A binder for the VWFA domain-containing protein of Oppiella nova faces a mixed chemical problem. The site presents hydrophobic side chains on several helices, a strand edge whose backbone can accept a partner, and scattered charges, so one small protein must cover nonpolar surface while satisfying the polar groups beside it. All structures and binding outcomes described here are computed predictions, not measurements.

Target sequence: MSRNSKEGIVLAMDCAKTMRDECRRGDRSVFEVSAQCLRNIVRQKIFAETKNEYLLMRFSASDGVRVVPQKGGLMCPPNFHLLRHLMNDLSDVTRVTSDPISVMDALDEAIKQLVEYTRLKKLSDKKIALLTNFGHFDDKDMHRFDTDIGKRLRQLGIKLIII

Starting binder, 86 residues: GFRGAEERRRGAAEEARRRGVDAEFIPQDEVATQKFEPTDGQIERHTPQLRVFVRELRADLPDASEAAIEADVARLVRYWLFPDLA

Predicted complex (target, then binder):
């Protein structure tokens, strides 16, 4: 019964300097378009009467994998405070200067967050929305996916949405 | 480049699917250009929450009048929530 179900979604945003690459026609960076995607998602979900809960994380060498704090410290329904963070702290591409880290580090943390949240609340669906241009991705990352991350995604039934 | 980034994302989703992961690729243009047109009822239902949010932000400011709060709410509706209408 989907009416009593609750979705947990981790929004994972790559904030490394590799995201400064030009988007489609060269008028905006991949960072700026990705940030717009996040703003659009959260804005729309605030008005949708769904049972979805969200956690935002950002990742780069300087951030590590940083979970953006929320009131209550865990996944929350979409709210204006989250939208404010997206408008204020993920809007300035000139501050996107950090070296990249492995996407697998971000996925590892996202999986851990969804597992921990499931211990506290019943979830019908678990999802990770990953926003990265894969500007730093190599054979070591693929190996980690094959031997660890991909297995955990399959076993835990986590849907991976690449935007 | 920019086209390379989309192809890398598409390829990553395909590769994950080949490995049995439930994976989906969504083009950024579909999400970034998506227009949101809420009903009057949706706006009315969420305006009180937005007003509470604005009051919290203004709690430490000199001007916390209802007029200032109402002006912020109107601005945020036009700028944050419905930028396509502004």
């Amino acid at each position: 019964m989907s009416r009593n179900s609750k979705e947990g979604i981790v929004l994972a945003m790559d904030c490394a300097k590799t995201m400064r690459d030009e988007c489609r026609r060269g008028d905006r960076s991949v960072f700026e378009v990705s940030a717009q995607c996040l703003r659009n998602i959260v804005r729309q979900k605030i008005f949708a009467e769904t049972k979805n809960e969200y956690l935002l994380m950002r990742f780069s060498a300087s951030d590590g994998v940083r979970v953006v704090p929320q009131k209550g410290g865990l996944m929350c329904p979409p709210n204006f405070h989250l939208l404010r963070h997206l408008m204020n702290d993920l809007s300035d591409v000139t501050r996107v200067t950090s070296d990249p880290i492995s996407v697998m580090d971000a996925l590892d943390e996202a999986i851990k967050q969804l597992v921990e949240y499931t211990r506290l609340k019943k979830l019908s669906d678990k999802k990770i929305a990953l926003l990265t241009n894969f500007g730093h991705f190599d054979d070591k990352d693929m190996h980690r996916f094959d031997t660890d991350i991909g297995k955990r995604l399959r076993q835990l039934g986590i849907k991976l949405i690449i935007i | 480049g920019f086209r390379g980034a989309e192809e890398r994302r598409r390829g990553a989703a395909e590769e994950a699917r080949r490995r049995g992961v439930d994976a989906e690729f969504i083009p950024q243009d579909e999400v970034a250009t998506q227009k949101f047109e809420p009903t009057d009822g949706q706006i009315e239902r969420h305006t009180p929450q937005l007003r509470v949010f604005v009051r919290e932000l203004r709690a430490d400011l000199p001007d916390a009048s209802e007029a200032a709060i109402e002006a912020d709410v109107a601005r945020l509706v036009r700028y944050w929530l419905f930028p396509d209408l502004a």

Each candidate is built on, and compared with, the best design so far, called the reference. The starting binder is the first reference.

The first candidate, D22E, is predicted to perform on par with the reference. This binder loop residue rests against target K159 and forms a backbone hydrogen bond with target L160. Glutamate keeps the charge and both contacts, so its extra length seems to matter little. A tie leaves the reference unchanged, here and throughout.

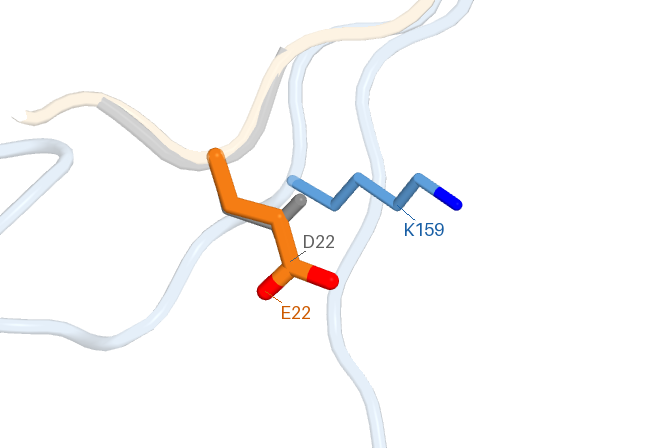
D22E beside target K159, with the old side chain in gray, the new one in orange and the target in blue. Each close-up shows one of several predicted models, with close polar atoms joined by dashes; the text follows the consensus of the predictions, so the two can differ.

Modelled with the target, F2D seems no different as a binder. In the binder's first helix, F2 lies against target C23 and R24 and shares a backbone hydrogen bond with target E22. Aspartate keeps the packing but bonds to the backbone of target R24 instead, apparently an even trade.

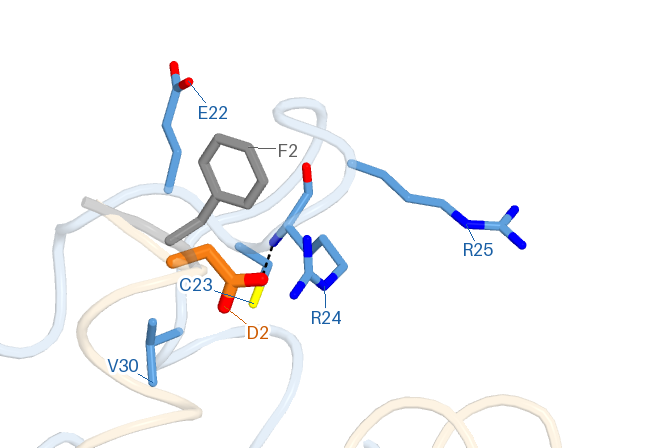
F2D among target E22, C23, R24, R25 and V30.

D29E is classed by prediction as affinity-neutral. D29, in the binder's second helix, forms a salt bridge with target R24, whereas the longer glutamate finds no lasting partner. Preserving a charge does not guarantee preserving its interaction, although this bridge appears to be worth little.

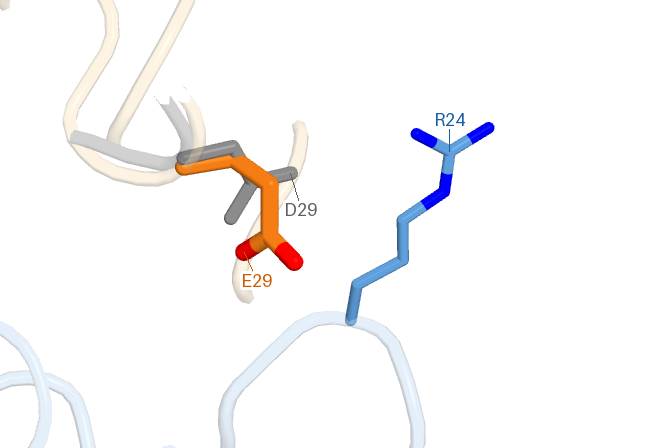
D29E near target R24.

D29Q seems to leave predicted affinity intact. Glutamine removes the charge altogether, and the bridge to target R24 again disappears without a replacement at this position. Salt bridges often contribute little because water already stabilizes the separated charges, which may explain both results.

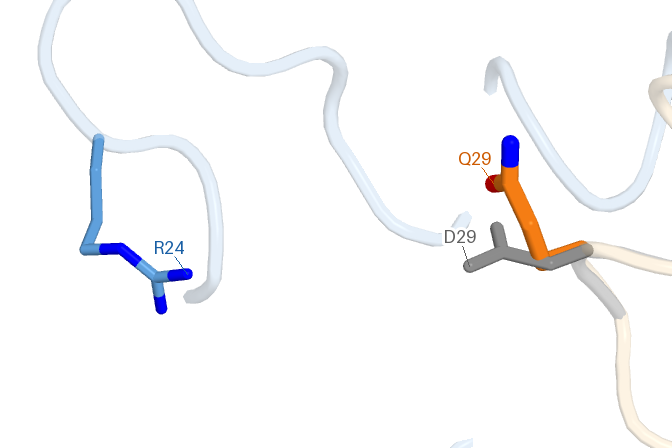
D29Q near target R24.

For F2L, computed affinity holds steady. Leucine leaves the target loop at E22, C23 and R24 and settles against target V30 and V33. These valines suit an aliphatic side chain, but the new packing seems only to compensate for the old.

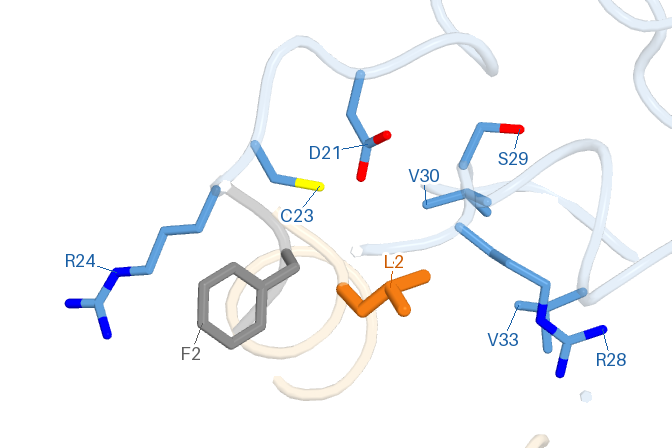
F2L with target C23, R24, V30, V33 and their neighbors.

D29Q/F36Y is expected to perform about as well as the reference. Binder Q29 again lacks the bridge to target R24 and only grazes target V33. In the loop after the binder's second helix, tyrosine covers target Q44 and F47 as F36 does, suggesting that the shared ring serves equally well with or without a hydroxyl.

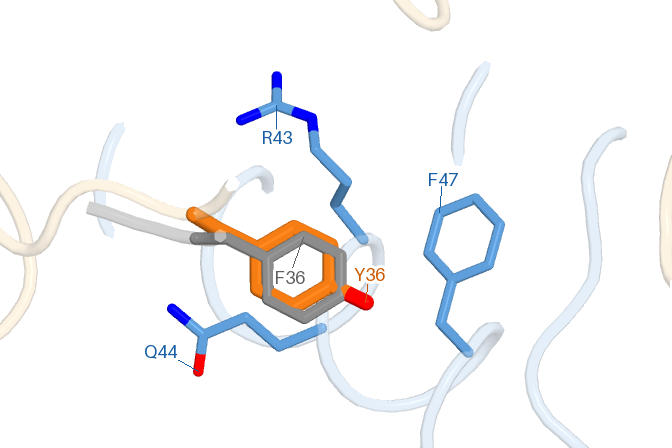
F36Y beside target R43, Q44 and F47.

The modelled R9A/F53M candidate appears to bind no differently. Alanine gives up most of the packing that binder R9 makes with target F134, I162 and I163, while nearby binder A5 and R8 gain polar contacts with target E22, perhaps in compensation. In the binder's third helix, methionine is large and nonpolar enough to take the place of F53 against target F80, H81 and R84.

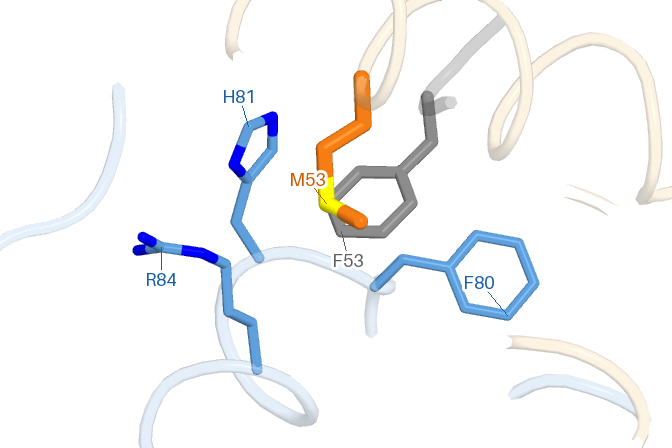
F53M beside target F80, H81 and R84.

Q42N/L50F is predicted to be affinity-neutral. Both positions lie in the binder's third helix. The shorter asparagine still touches target F47 but loses the hydrogen bond to its backbone, and phenylalanine meets target F80 just as leucine does. Elsewhere, contacts are both gained and lost, with no evident net benefit.

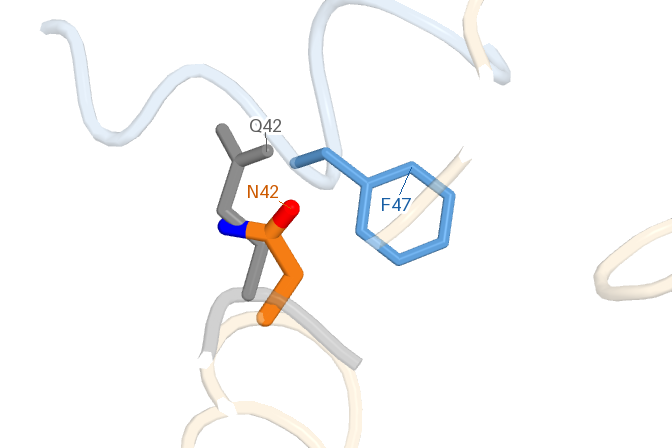
Q42N beside target F47.

F2A/L81M seems to preserve computed affinity. Of the contacts made by binder F2, alanine retains only target C23. In the binder's fourth helix, methionine exchanges the packing of L81 against target R43, F47 and F80 for a backbone hydrogen bond to R43. Neither original side chain appears essential.

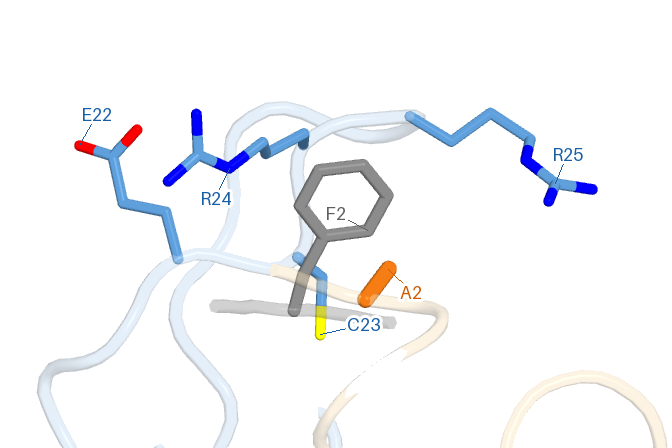
F2A with target E22, C23, R24 and R25.

For E15Y/H46Q, predicted affinity improves. E15, in the binder's first helix, hardly reaches target M142. Tyrosine spreads across target M142, F145 and D146 and hydrogen-bonds to D146, replacing a negative charge near that aspartate with a ring and a donor. In the binder's third helix, glutamine reproduces the contacts of H46, lying against target I46 and F47 and bonding to the I46 backbone. The new contacts make tyrosine the likelier cause, but neither substitution is tested alone. Both enter the new reference.

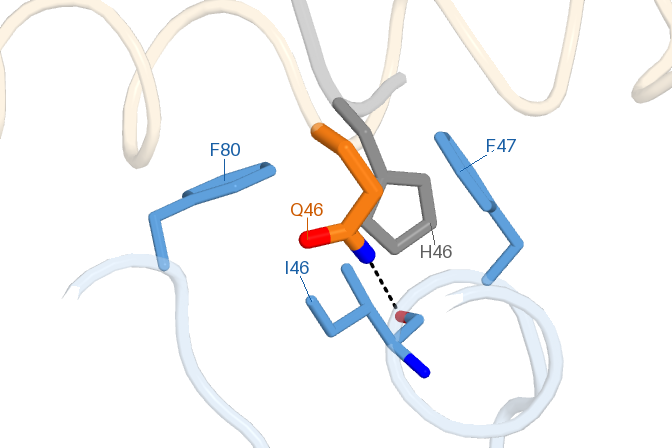
H46Q beside target I46, F47 and F80.

I26M/A32F is predicted to perform worse than this reference and is dropped. On the binder's strand, methionine keeps the contact with target I161 and the backbone pairing with I162, and also reaches I163. In the binder's second helix, phenylalanine extends beyond target Q36 to R25, R28 and V33, while binder L81 loses a backbone hydrogen bond to target R43. The added bulk may strain the fit despite touching more of the target, though either substitution could be responsible.

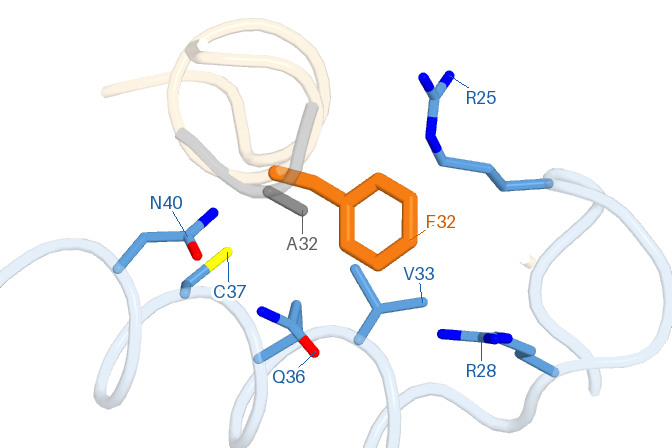
A32F among target R25, R28, V33, Q36, C37 and N40.

In the modelled complex, R19V seems to bind as well as the reference. Valine, in the binder's first helix, loses the salt bridge to target D146 but retains the packing against target F145 and the backbone hydrogen bond to target R154. Some packing elsewhere along this helix lapses too, including that of binder Y15 against F145. Once again, a charge pair looks dispensable.

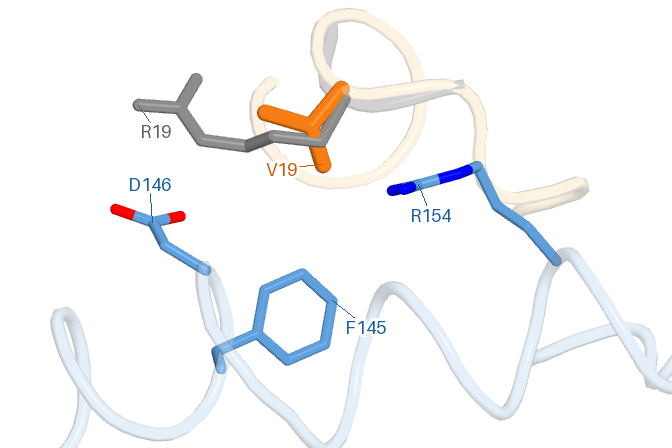
R19V with target F145, D146 and R154.

I26A is classed by prediction as affinity-enhancing. Alanine surrenders the side-chain contact with target I161 but keeps the backbone pairing with I162. Just downstream, binder V31 gains packing against target I163, and binder A32 and Q34 gain backbone hydrogen bonds to target Q36 and N40, respectively, although some contacts with target Q44 and F47 are lost. A smaller side chain may let this segment seat more closely, which would also fit the poorer result for the candidate containing I26M. I26A joins E15Y/H46Q in the reference.

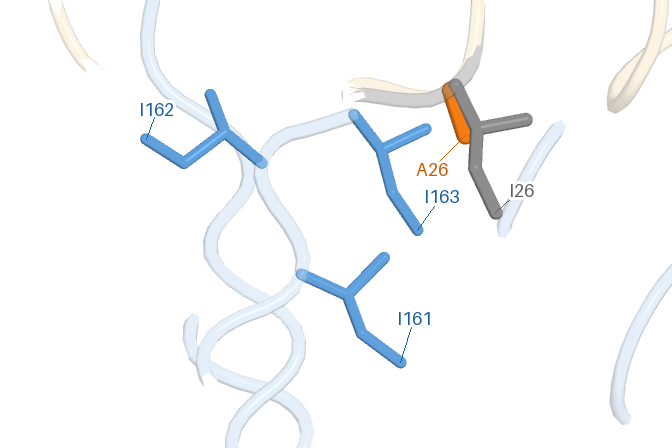
I26A alongside target I161, I162 and I163.

F25D/F36M seems to diminish predicted affinity sharply and is discarded. Methionine keeps the backbone hydrogen bond to target R43 but loses the packing of binder F36 against target Q44 and F47, which tyrosine preserves. Binder position 25 only brushes target I162 before and after, yet aspartate is a poor strand former and could unsettle the binder itself. The binder A32 backbone also loses its bond to target N40. The damage cannot be assigned to either substitution alone.

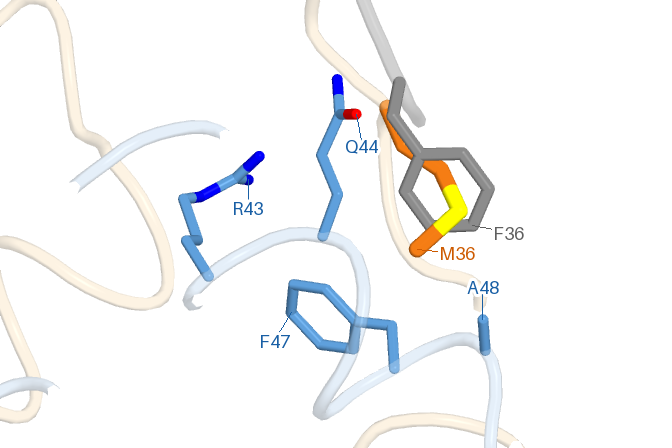
F36M with target R43, Q44, F47 and A48.

For P38E, computed affinity declines steeply, so the reference stands. This binder loop proline rests on target F47, and glutamate keeps that contact while adding a salt bridge to target R43. These direct contacts do not explain the decline. Proline restricts the backbone, however, and may hold the loop in its binding shape. Consistent with this, binder F36 loses its backbone hydrogen bond to R43, and binder W80 parts from target L83.

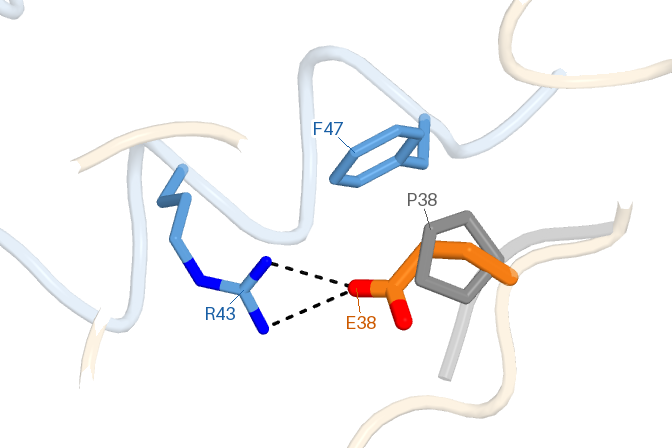
P38E beside target R43 and F47.

Q28M/T33N is predicted to match the reference. In the binder's second helix, Q28 hydrogen-bonds to target S34 and the I163 backbone. Methionine loses these bonds but fits the largely nonpolar surroundings of target V30, V33, S34 and I163. Binder T33 scarcely meets target N40, whereas asparagine bonds to target Q36. The gains and losses may cancel.

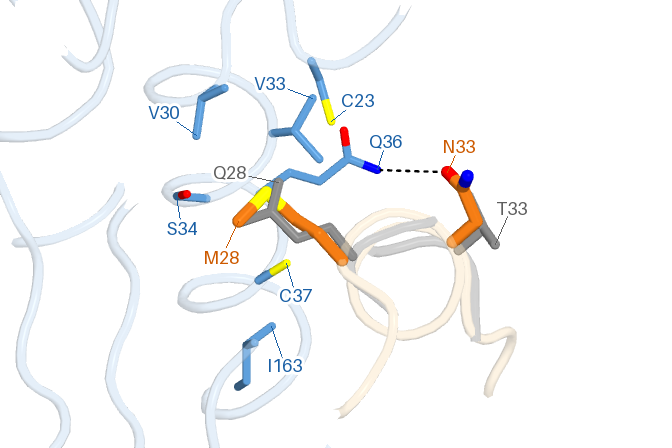
Q28M/T33N among target C23, V30, V33, S34, Q36, C37 and I163.

Modelled in complex, F2D/A16I seems neither stronger nor weaker. Aspartate loses the backbone bond to target C23 and most of the contact with target R24, whose bridge to binder D29 also lapses. Farther along the first helix, isoleucine adds target L160 to the F145 contact that alanine makes. This hydrophobic patch apparently accepts a larger side chain, with no net reward in this pairing.

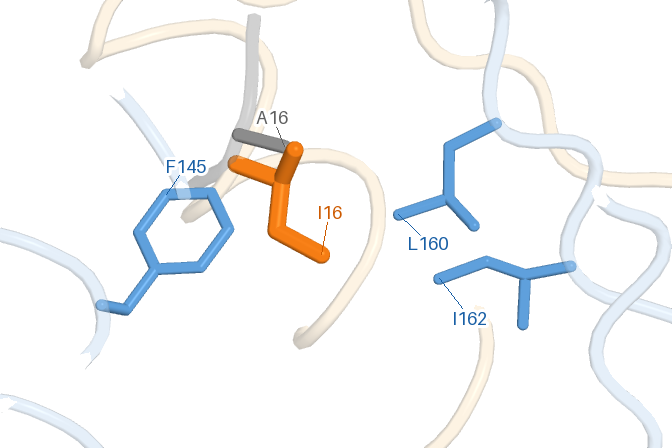
A16I with target F145, L160 and I162.

R45V falls into the affinity-neutral class by prediction. R45, in the binder's third helix, lies along target E49 and forms a salt bridge with it, while the short, uncharged valine makes only a glancing contact. This charge pair, too, appears to add little.

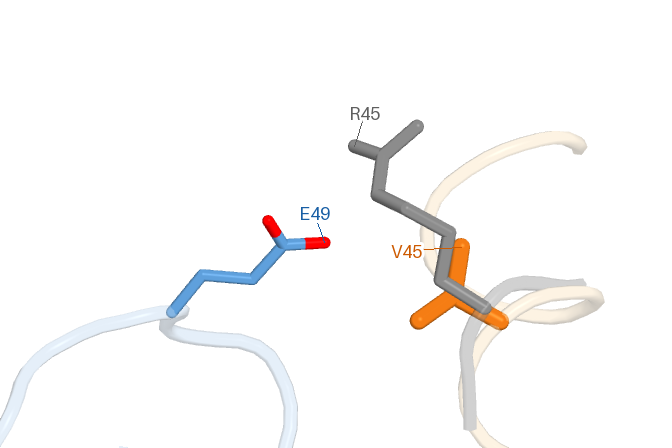
R45V near target E49.

The best design overall carries E15Y/I26A/H46Q. It is predicted to bind far better than the starting binder, and its interface is modelled with confidence.

Final sequence: GFRGAEERRRGAAEYARRRGVDAEFAPQDEVATQKFEPTDGQIERQTPQLRVFVRELRADLPDASEAAIEADVARLVRYWLFPDLA

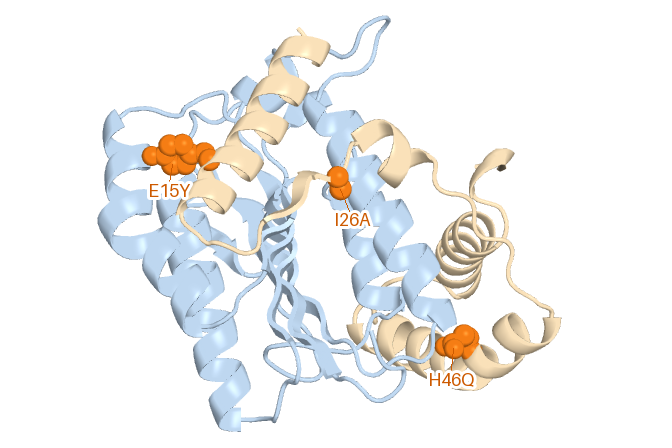
The final complex, with the target in pale blue, the binder in pale orange and the E15Y, I26A and H46Q side chains as orange spheres.

The predictions favor a binder that pairs its backbone at positions 22, 24 and 26 with target L160 and I162, with a small side chain, alanine, at 26. On one side, binder Y15, A16 and V21 cover the hydrophobic patch around target F145, and the tyrosine hydroxyl reaches target D146. That tyrosine is favored in combination with glutamine at binder position 46, which bonds to the target I46 backbone. On the other side, an aromatic ring at binder position 36 and proline at 38 meet target F47, while nonpolar binder L50, F53, L76 and W80 gather around target F80.

Binder position 2 accepts varied side chains, and the salt bridges from positions 19, 29 and 45 each appear optional. The predictions argue against replacing the loop proline with glutamate and, with less certainty about the individual causes, against adding bulk at 26 and 32 or removing the rings at 25 and 36. At this site, predicted affinity seems to depend more on a well-seated backbone and fitted nonpolar surfaces than on extra contacts or charge pairs.